Editing a nanobody against a bacterial glyoxalase family protein

A tryptophan on a loop, just ahead of a short helix bearing back-to-back methionines, is the landmark of this site. The target is a bacterial protein of the glyoxalase/bleomycin resistance/extradiol dioxygenase family, and the binder is a 113-residue nanobody. Nothing here was measured: the structures were predicted, and every effect on binding came from a computed assessment of the modelled interface.

Target sequence: MIASLNPFLNFAGDAKAAIALYEKALGAKVEAIMPWTAEMMGGGDVPPGMTDKVMYAKLAIGNGAIELSDVPPGIEVGVGNNHQVILHIETPDKLDKIFNALGDGGEVQMPPENMFWGARYAKLVDRFGISWAFHCQLEPPPQ

Starting nanobody: QVQLQESGGGLVQPGGSLRLSCAASGTDLFEIAMGWYRQAPGKERELVASIFRFDYTNYAESVEGRFTISRDNVKNTLYLQMNSLKPEDTAMYYCRDWMSDSWGQGTQVTVSS

Modelled complex:
Amino acid sequence: MIASLNPFLNFAGDAKAAIALYEKALGAKVEAIMPWTAEMMGGGDVPPGMTDKVMYAKLAIGNGAIELSDVPPGIEVGVGNNHQVILHIETPDKLDKIFNALGDGGEVQMPPENMFWGARYAKLVDRFGISWAFHCQLEPPPQ
Amino acid sequence: QVQLQESGGGLVQPGGSLRLSCAASGTDLFEIAMGWYRQAPGKERELVASIFRFDYTNYAESVEGRFTISRDNVKNTLYLQMNSLKPEDTAMYYCRDWMSDSWGQGTQVTVSS
């Protein structure tokens, strides 16, 4: 049936910087990375601005993965608000650390806050325009 | 396991046309990066055409305007439409999937002068 589900993130030329952020903030591990090459372009020059750009990458994060690329020339990358990637994080302290690191240069939408239903929750858009949510189940208080 | 199988080669007169197909199986990543290569006797294998996400395409200078790469992402089938064929186009043609670094077995195209 369905073997897996991964987000695919599109970048307009800054995918390497995004990978570096995700390695630092999320502990992401690069499983695969492939650059745009002259061979792919019919033996001619890589177009200006595509040198060292990422044709495809896959990052392992926890038990999941994200895939990403710098889009080809002439393709516009839009930023939408009707989707987000949610991170389920083991502890509130880890949530806060990840939120602060991933959100550097981005926009806070909901700062980390303990909700009355027993979860710590946050939302941000990172500096590349990717929308993230953060969830950590809190332990019940002692009786 | 990715498997690629080309078809549609044959013998054709100069100025004629052929359409090559490459059926791919065992891949979730068909849409990412696919290409057609060719190798003539005594020559190195060369890229003929490539297609990437968003249908971004590239062509070797020697075939631009005459060949068209396309695909059906539902059927996982890659195509090469070859028009205005020349004797210099005679070669074994191979399908490549960059994501799995896989090659087909090839299909022979022969353009007799």

Numbering runs sequentially along each chain, with no antibody scheme. That tryptophan is target W36, and the helix carries E39, M40 and M41. The site also takes in strand residues, including F8, N10, M34, M55, Y56 and S69, and a loop bearing V71, P72, P73 and I75. Both chains have a Y56, so I specify which is meant. Every edit was made in the binder, and each trial was compared with the parent, the best design up to that point.

Trial 1 was Y59L, in CDR2, where the tyrosine only grazed target M41 and G42. The edit was predicted to be neutral, and the parent stayed. Leucine made no lasting contact with the target, which suggests that the ring had contributed little at this edge of the interface.

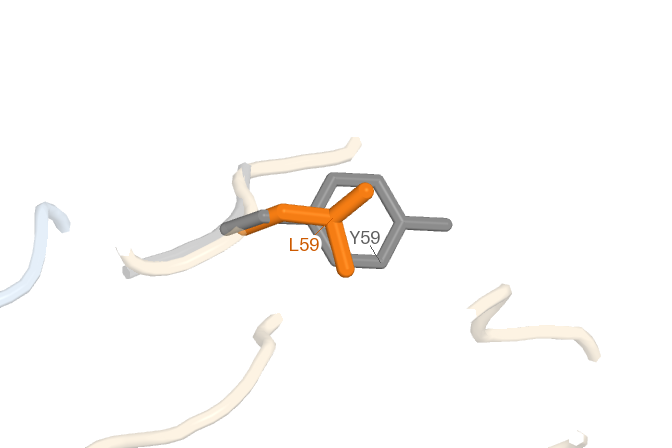
Y59L, with no target residue near enough to draw; close-ups show the old side chain in gray, the new one in orange and target residues in blue. In every panel, a dashed line is a polar contact in that particular model; some don't hold up in repeat predictions, and the text doesn't count them.

Trial 2 made F52G in CDR2, where the phenylalanine lay against target W36, M40 and M55. Predicted affinity fell sharply, and the edit was dropped. The complex could no longer be modelled with confidence, so there were no new contacts to read. Glycine probably left a hole among these nonpolar side chains, and may also have loosened the loop.

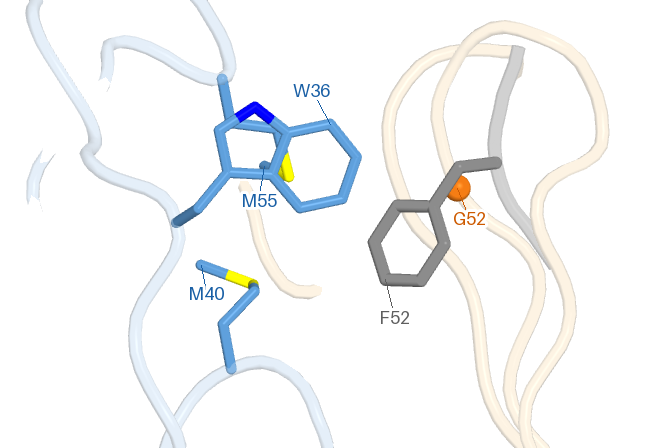
F52G with target W36, M40 and M55.

Trial 3 tried F52I at the same ring between target W36, M40 and M55. This was predicted to be strongly deleterious and was discarded. Isoleucine still met W36 and M40 but missed M55. Elsewhere, binder F54 gained target N10 and S69 and binder W98 gained M34, while binder I32, A33 and Y56 lost F8, M55 and P73 respectively. Hydrophobicity alone was apparently insufficient; the pocket seemed to need the reach and flat face of a ring.

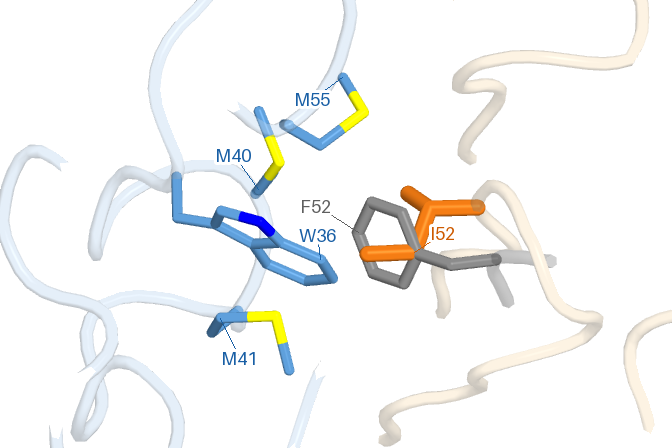
F52I with target W36, M40, M41 and M55.

Trial 4 was N58A, at a CDR2 asparagine resting on target M41. Predicted affinity rose, and this design became the parent. Alanine kept the M41 contact. A methyl group may suit a methionine neighbor better than an amide, which is costly to strip of water when it gets no hydrogen bond in return.

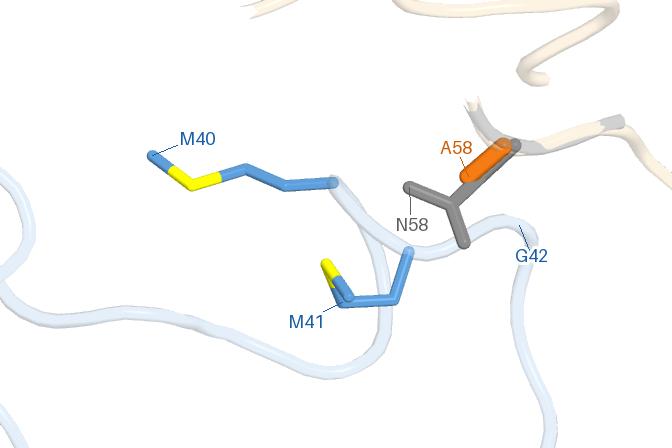
N58A with target M40, M41 and G42.

Trial 5 combined L29S in CDR1 with R53S in CDR2. The leucine brushed target Y56 and E67, while the arginine lay along F8 and hydrogen-bonded to N10 and S69. The pair lowered predicted affinity greatly and was rejected. S29 had no stable contact and S53 only skimmed target P72, although binder I32 gained M55 and binder F54 gained N10. Losing the arginine's interactions was the likelier cause, but the edits were not tested separately.

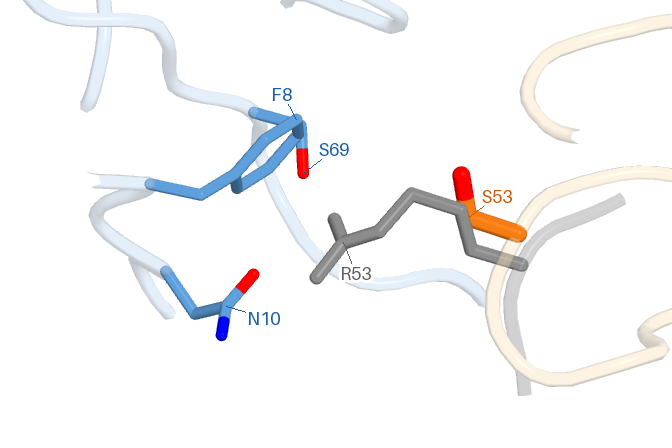
R53S with target F8, N10 and S69.

Trial 6 made R53K alone, again replacing the arginine that engaged target F8, N10 and S69. The edit was predicted to be deleterious, so arginine stayed. Lysine kept the F8 contact and the bond to N10 but lost S69, and binder F54 picked up N10. Since the charge was unchanged, the difference probably lay in the guanidinium group, which can bridge acceptors that a shorter amine cannot span.

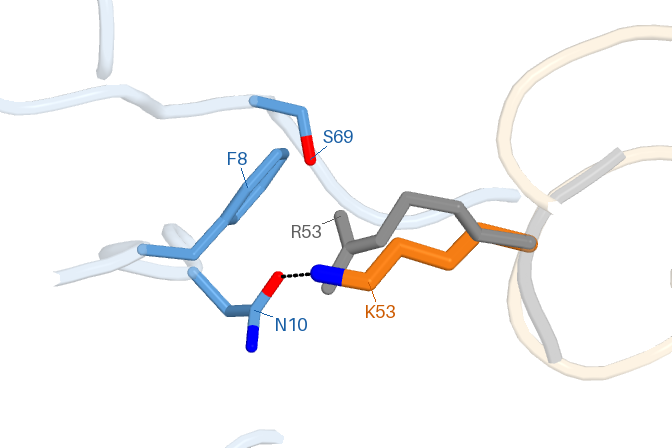
R53K with target F8, N10 and S69.

Trial 7 was M99Y in CDR3, where the methionine leaned on target Y56. A large fall in predicted affinity ruled it out. Tyrosine still touched target Y56, while binder I32 gained M55 and binder F52 gained M41. These contacts do not explain the loss, though a rigid ring may fit poorly where a flexible chain could adapt.

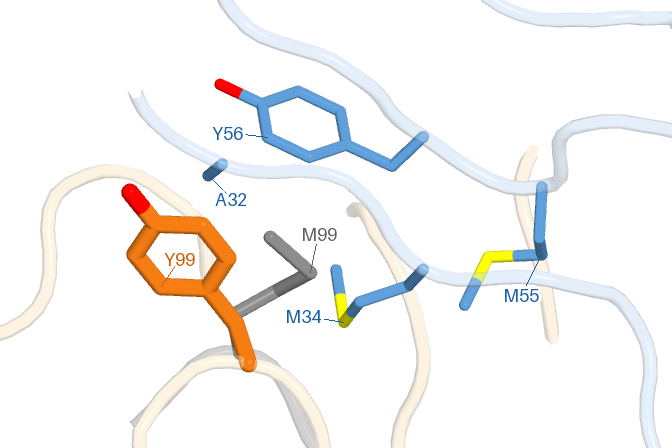
M99Y with target A32, M34, M55 and Y56.

Trial 8 paired R53I with F54N in CDR2. The arginine engaged target F8, N10 and S69, and the phenylalanine covered V71, P72 and I75. Together the edits were predicted to be highly deleterious, and neither was kept. I53 retained F8 but could offer no side-chain hydrogen bonds, and N54 left the loop, making only glancing contact with N10. Either the polar or the nonpolar loss could have driven the result.

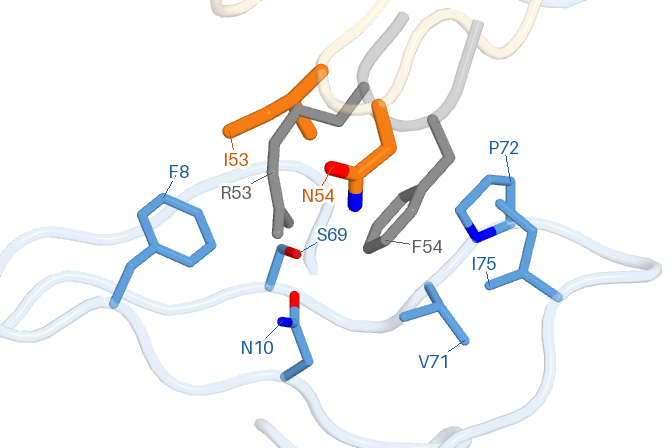
R53I and F54N with target F8, N10, S69, V71, P72 and I75.

Trial 9 brought L29Y together with W98F in CDR3. The leucine was at the fringe of target Y56 and E67, and in this parent the tryptophan touched M34 and M40. The combination was predicted to be beneficial and became the new parent. Y29 settled against target Y56, while F98 kept M40 and gave up M34. Binder M99 now reached M34, and binder I32 gained M55. Added aromatic packing at 29, a better fit around the smaller ring at 98, or both could have been responsible.

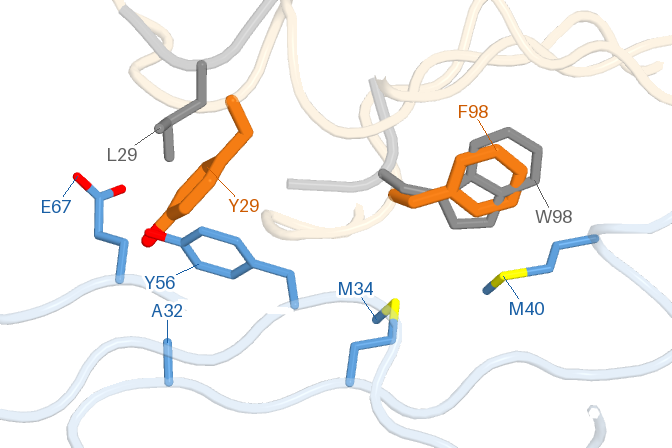
W98F and L29Y with target A32, M34, M40, Y56 and E67.

Trial 10 made Y29N and F54L, replacing the ring against target Y56 and the ring over V71, P72 and I75. Predicted affinity fell steeply, and the parent was retained. N29 made no persistent contact, L54 reached only I75, and binder I32 lost F8. Reduced nonpolar coverage was a plausible cause, although each position's share was unknown.

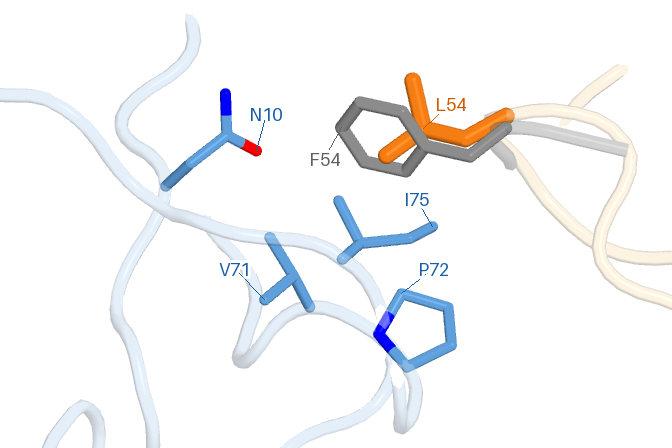
F54L with target N10, V71, P72 and I75.

Trial 11 joined I32F in CDR1 with S100G in CDR3. The isoleucine nestled against target F8, M55 and Y56, whereas the serine had no regular partner. Predicted affinity fell, and both edits were dropped. F32 kept F8 and target Y56 but lost M55, and G100 stayed out of contact. Binder F52 also lost M55, while binder M99 gained it and Y29 formed hydrogen bonds to target Y56 and E67. The bulkier ring may have disturbed packing around M55, but a more flexible CDR3 could also have contributed.

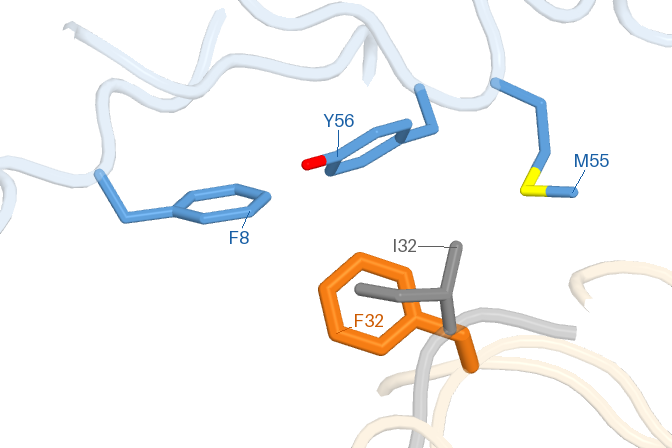
I32F with target F8, M55 and Y56.

Trial 12 was Y56D in the binder's CDR2, where the tyrosine lay against target M41, P72 and P73. It was predicted to be severely deleterious and was not carried forward. Aspartate scarcely reached P72. Binder F54 lost V71 and I75 and binder I32 lost F8, though Y29 gained target A32. A short, charged side chain was probably a poor match for methionine and proline, and removing the ring seemed to unsettle its neighbors.

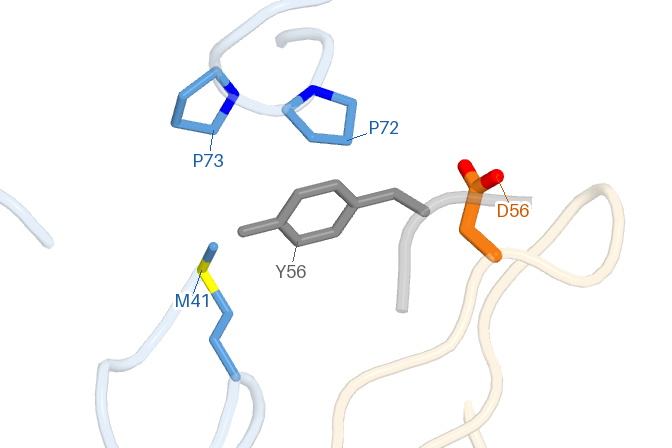
Binder Y56D with target M41, P72 and P73.

Trial 13 tested F54I at the ring covering target V71, P72 and I75. With predicted affinity falling, phenylalanine stayed. Isoleucine made only marginal contact with I75, binder I32 lost F8, and binder Y56 lost P73. As with leucine and asparagine here, the smaller side chain seemed unable to span the loop.

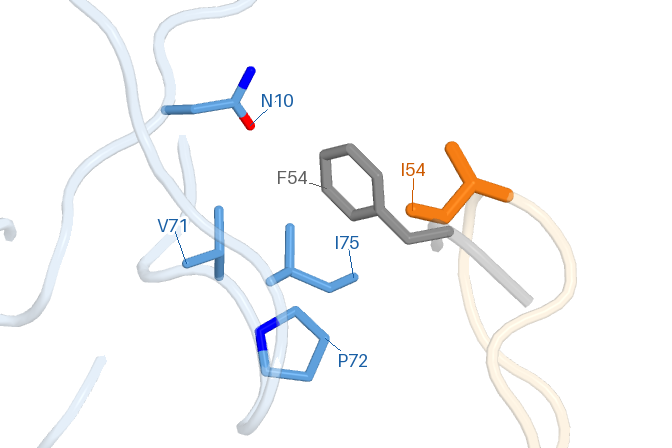
F54I with target N10, V71, P72 and I75.

Trial 14 combined Y29N with A58V, where the tyrosine met target Y56 and the alanine met M41. The pair was predicted to be deleterious and was set aside. N29 again had no stable partner, while valine kept M41. The lost aromatic contact could explain the result, but crowding by valine could not be excluded.

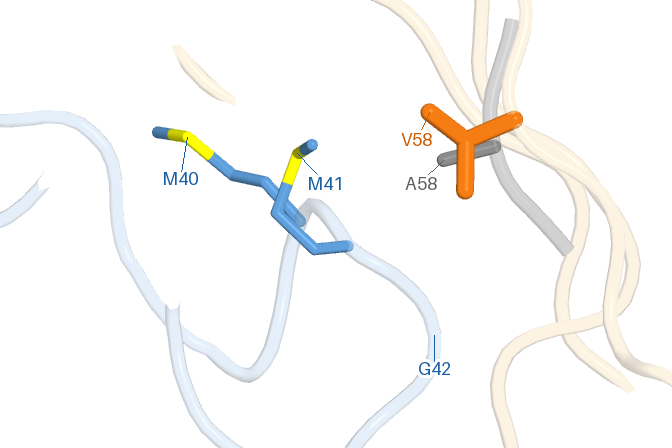
A58V with target M40, M41 and G42.

Trial 15 made Y56F in the binder, at the tyrosine touching target M41, P72 and P73. Predicted affinity was essentially unchanged, and the parent stood. Phenylalanine kept the same partners. Taken with Y56D, this suggested that the ring mattered and the hydroxyl was dispensable.

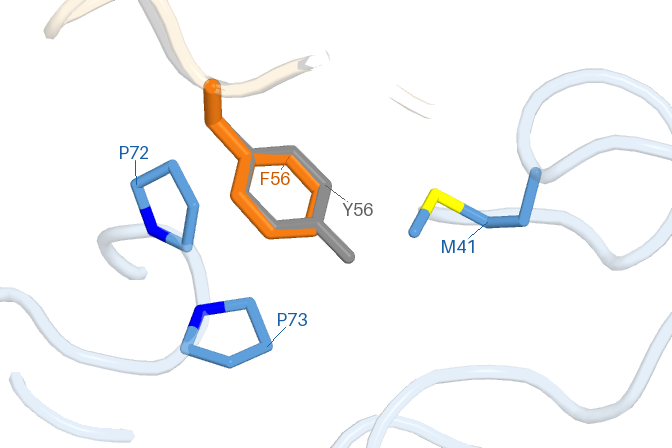
Binder Y56F with target M41, P72 and P73.

The best design overall came from trial 9 and carried L29Y, N58A and W98F. Its predicted affinity was far above that of the starting nanobody, and its interface was modelled with confidence.

Final nanobody: QVQLQESGGGLVQPGGSLRLSCAASGTDYFEIAMGWYRQAPGKERELVASIFRFDYTAYAESVEGRFTISRDNVKNTLYLQMNSLKPEDTAMYYCRDFMSDSWGQGTQVTVSS

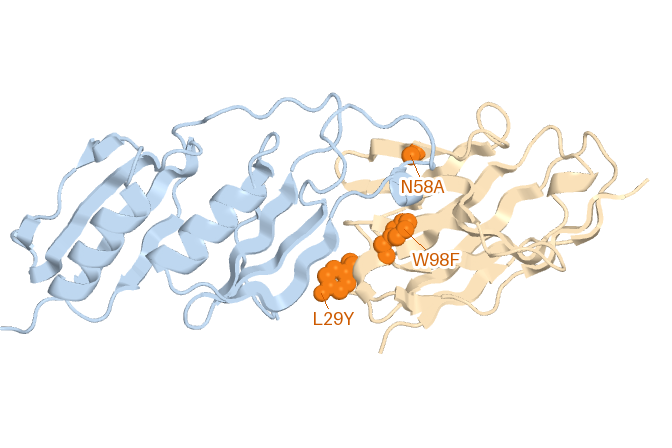
The whole final complex, with the target in pale blue, the binder in pale orange and the side chains that differ from the start as orange spheres.

For this target, the predictions favor a binder with an aromatic CDR2: phenylalanine at 52 among target W36, M40 and M55, phenylalanine at 54 over V71, P72 and I75, and tyrosine or phenylalanine at 56 against M41, P72 and P73. They favor arginine at 53 to lie on F8 and bridge N10 and S69, alanine over asparagine at 58, and methionine over tyrosine at 99. Y29 and F98 were favored as a pair, and I32 is the safer choice beside target M55. Position 59 tolerated leucine. Binder A33 against M55, Y37 bonded to E39, L47 against M40 and G42, and S50 bonded to the M40 backbone also belonged to the final interface but were never varied. The predictions argue against trading the rings at 52 and 54 for smaller side chains, even hydrophobic ones, against shortening the arginine, and against putting aspartate on the target's methionine and proline surface.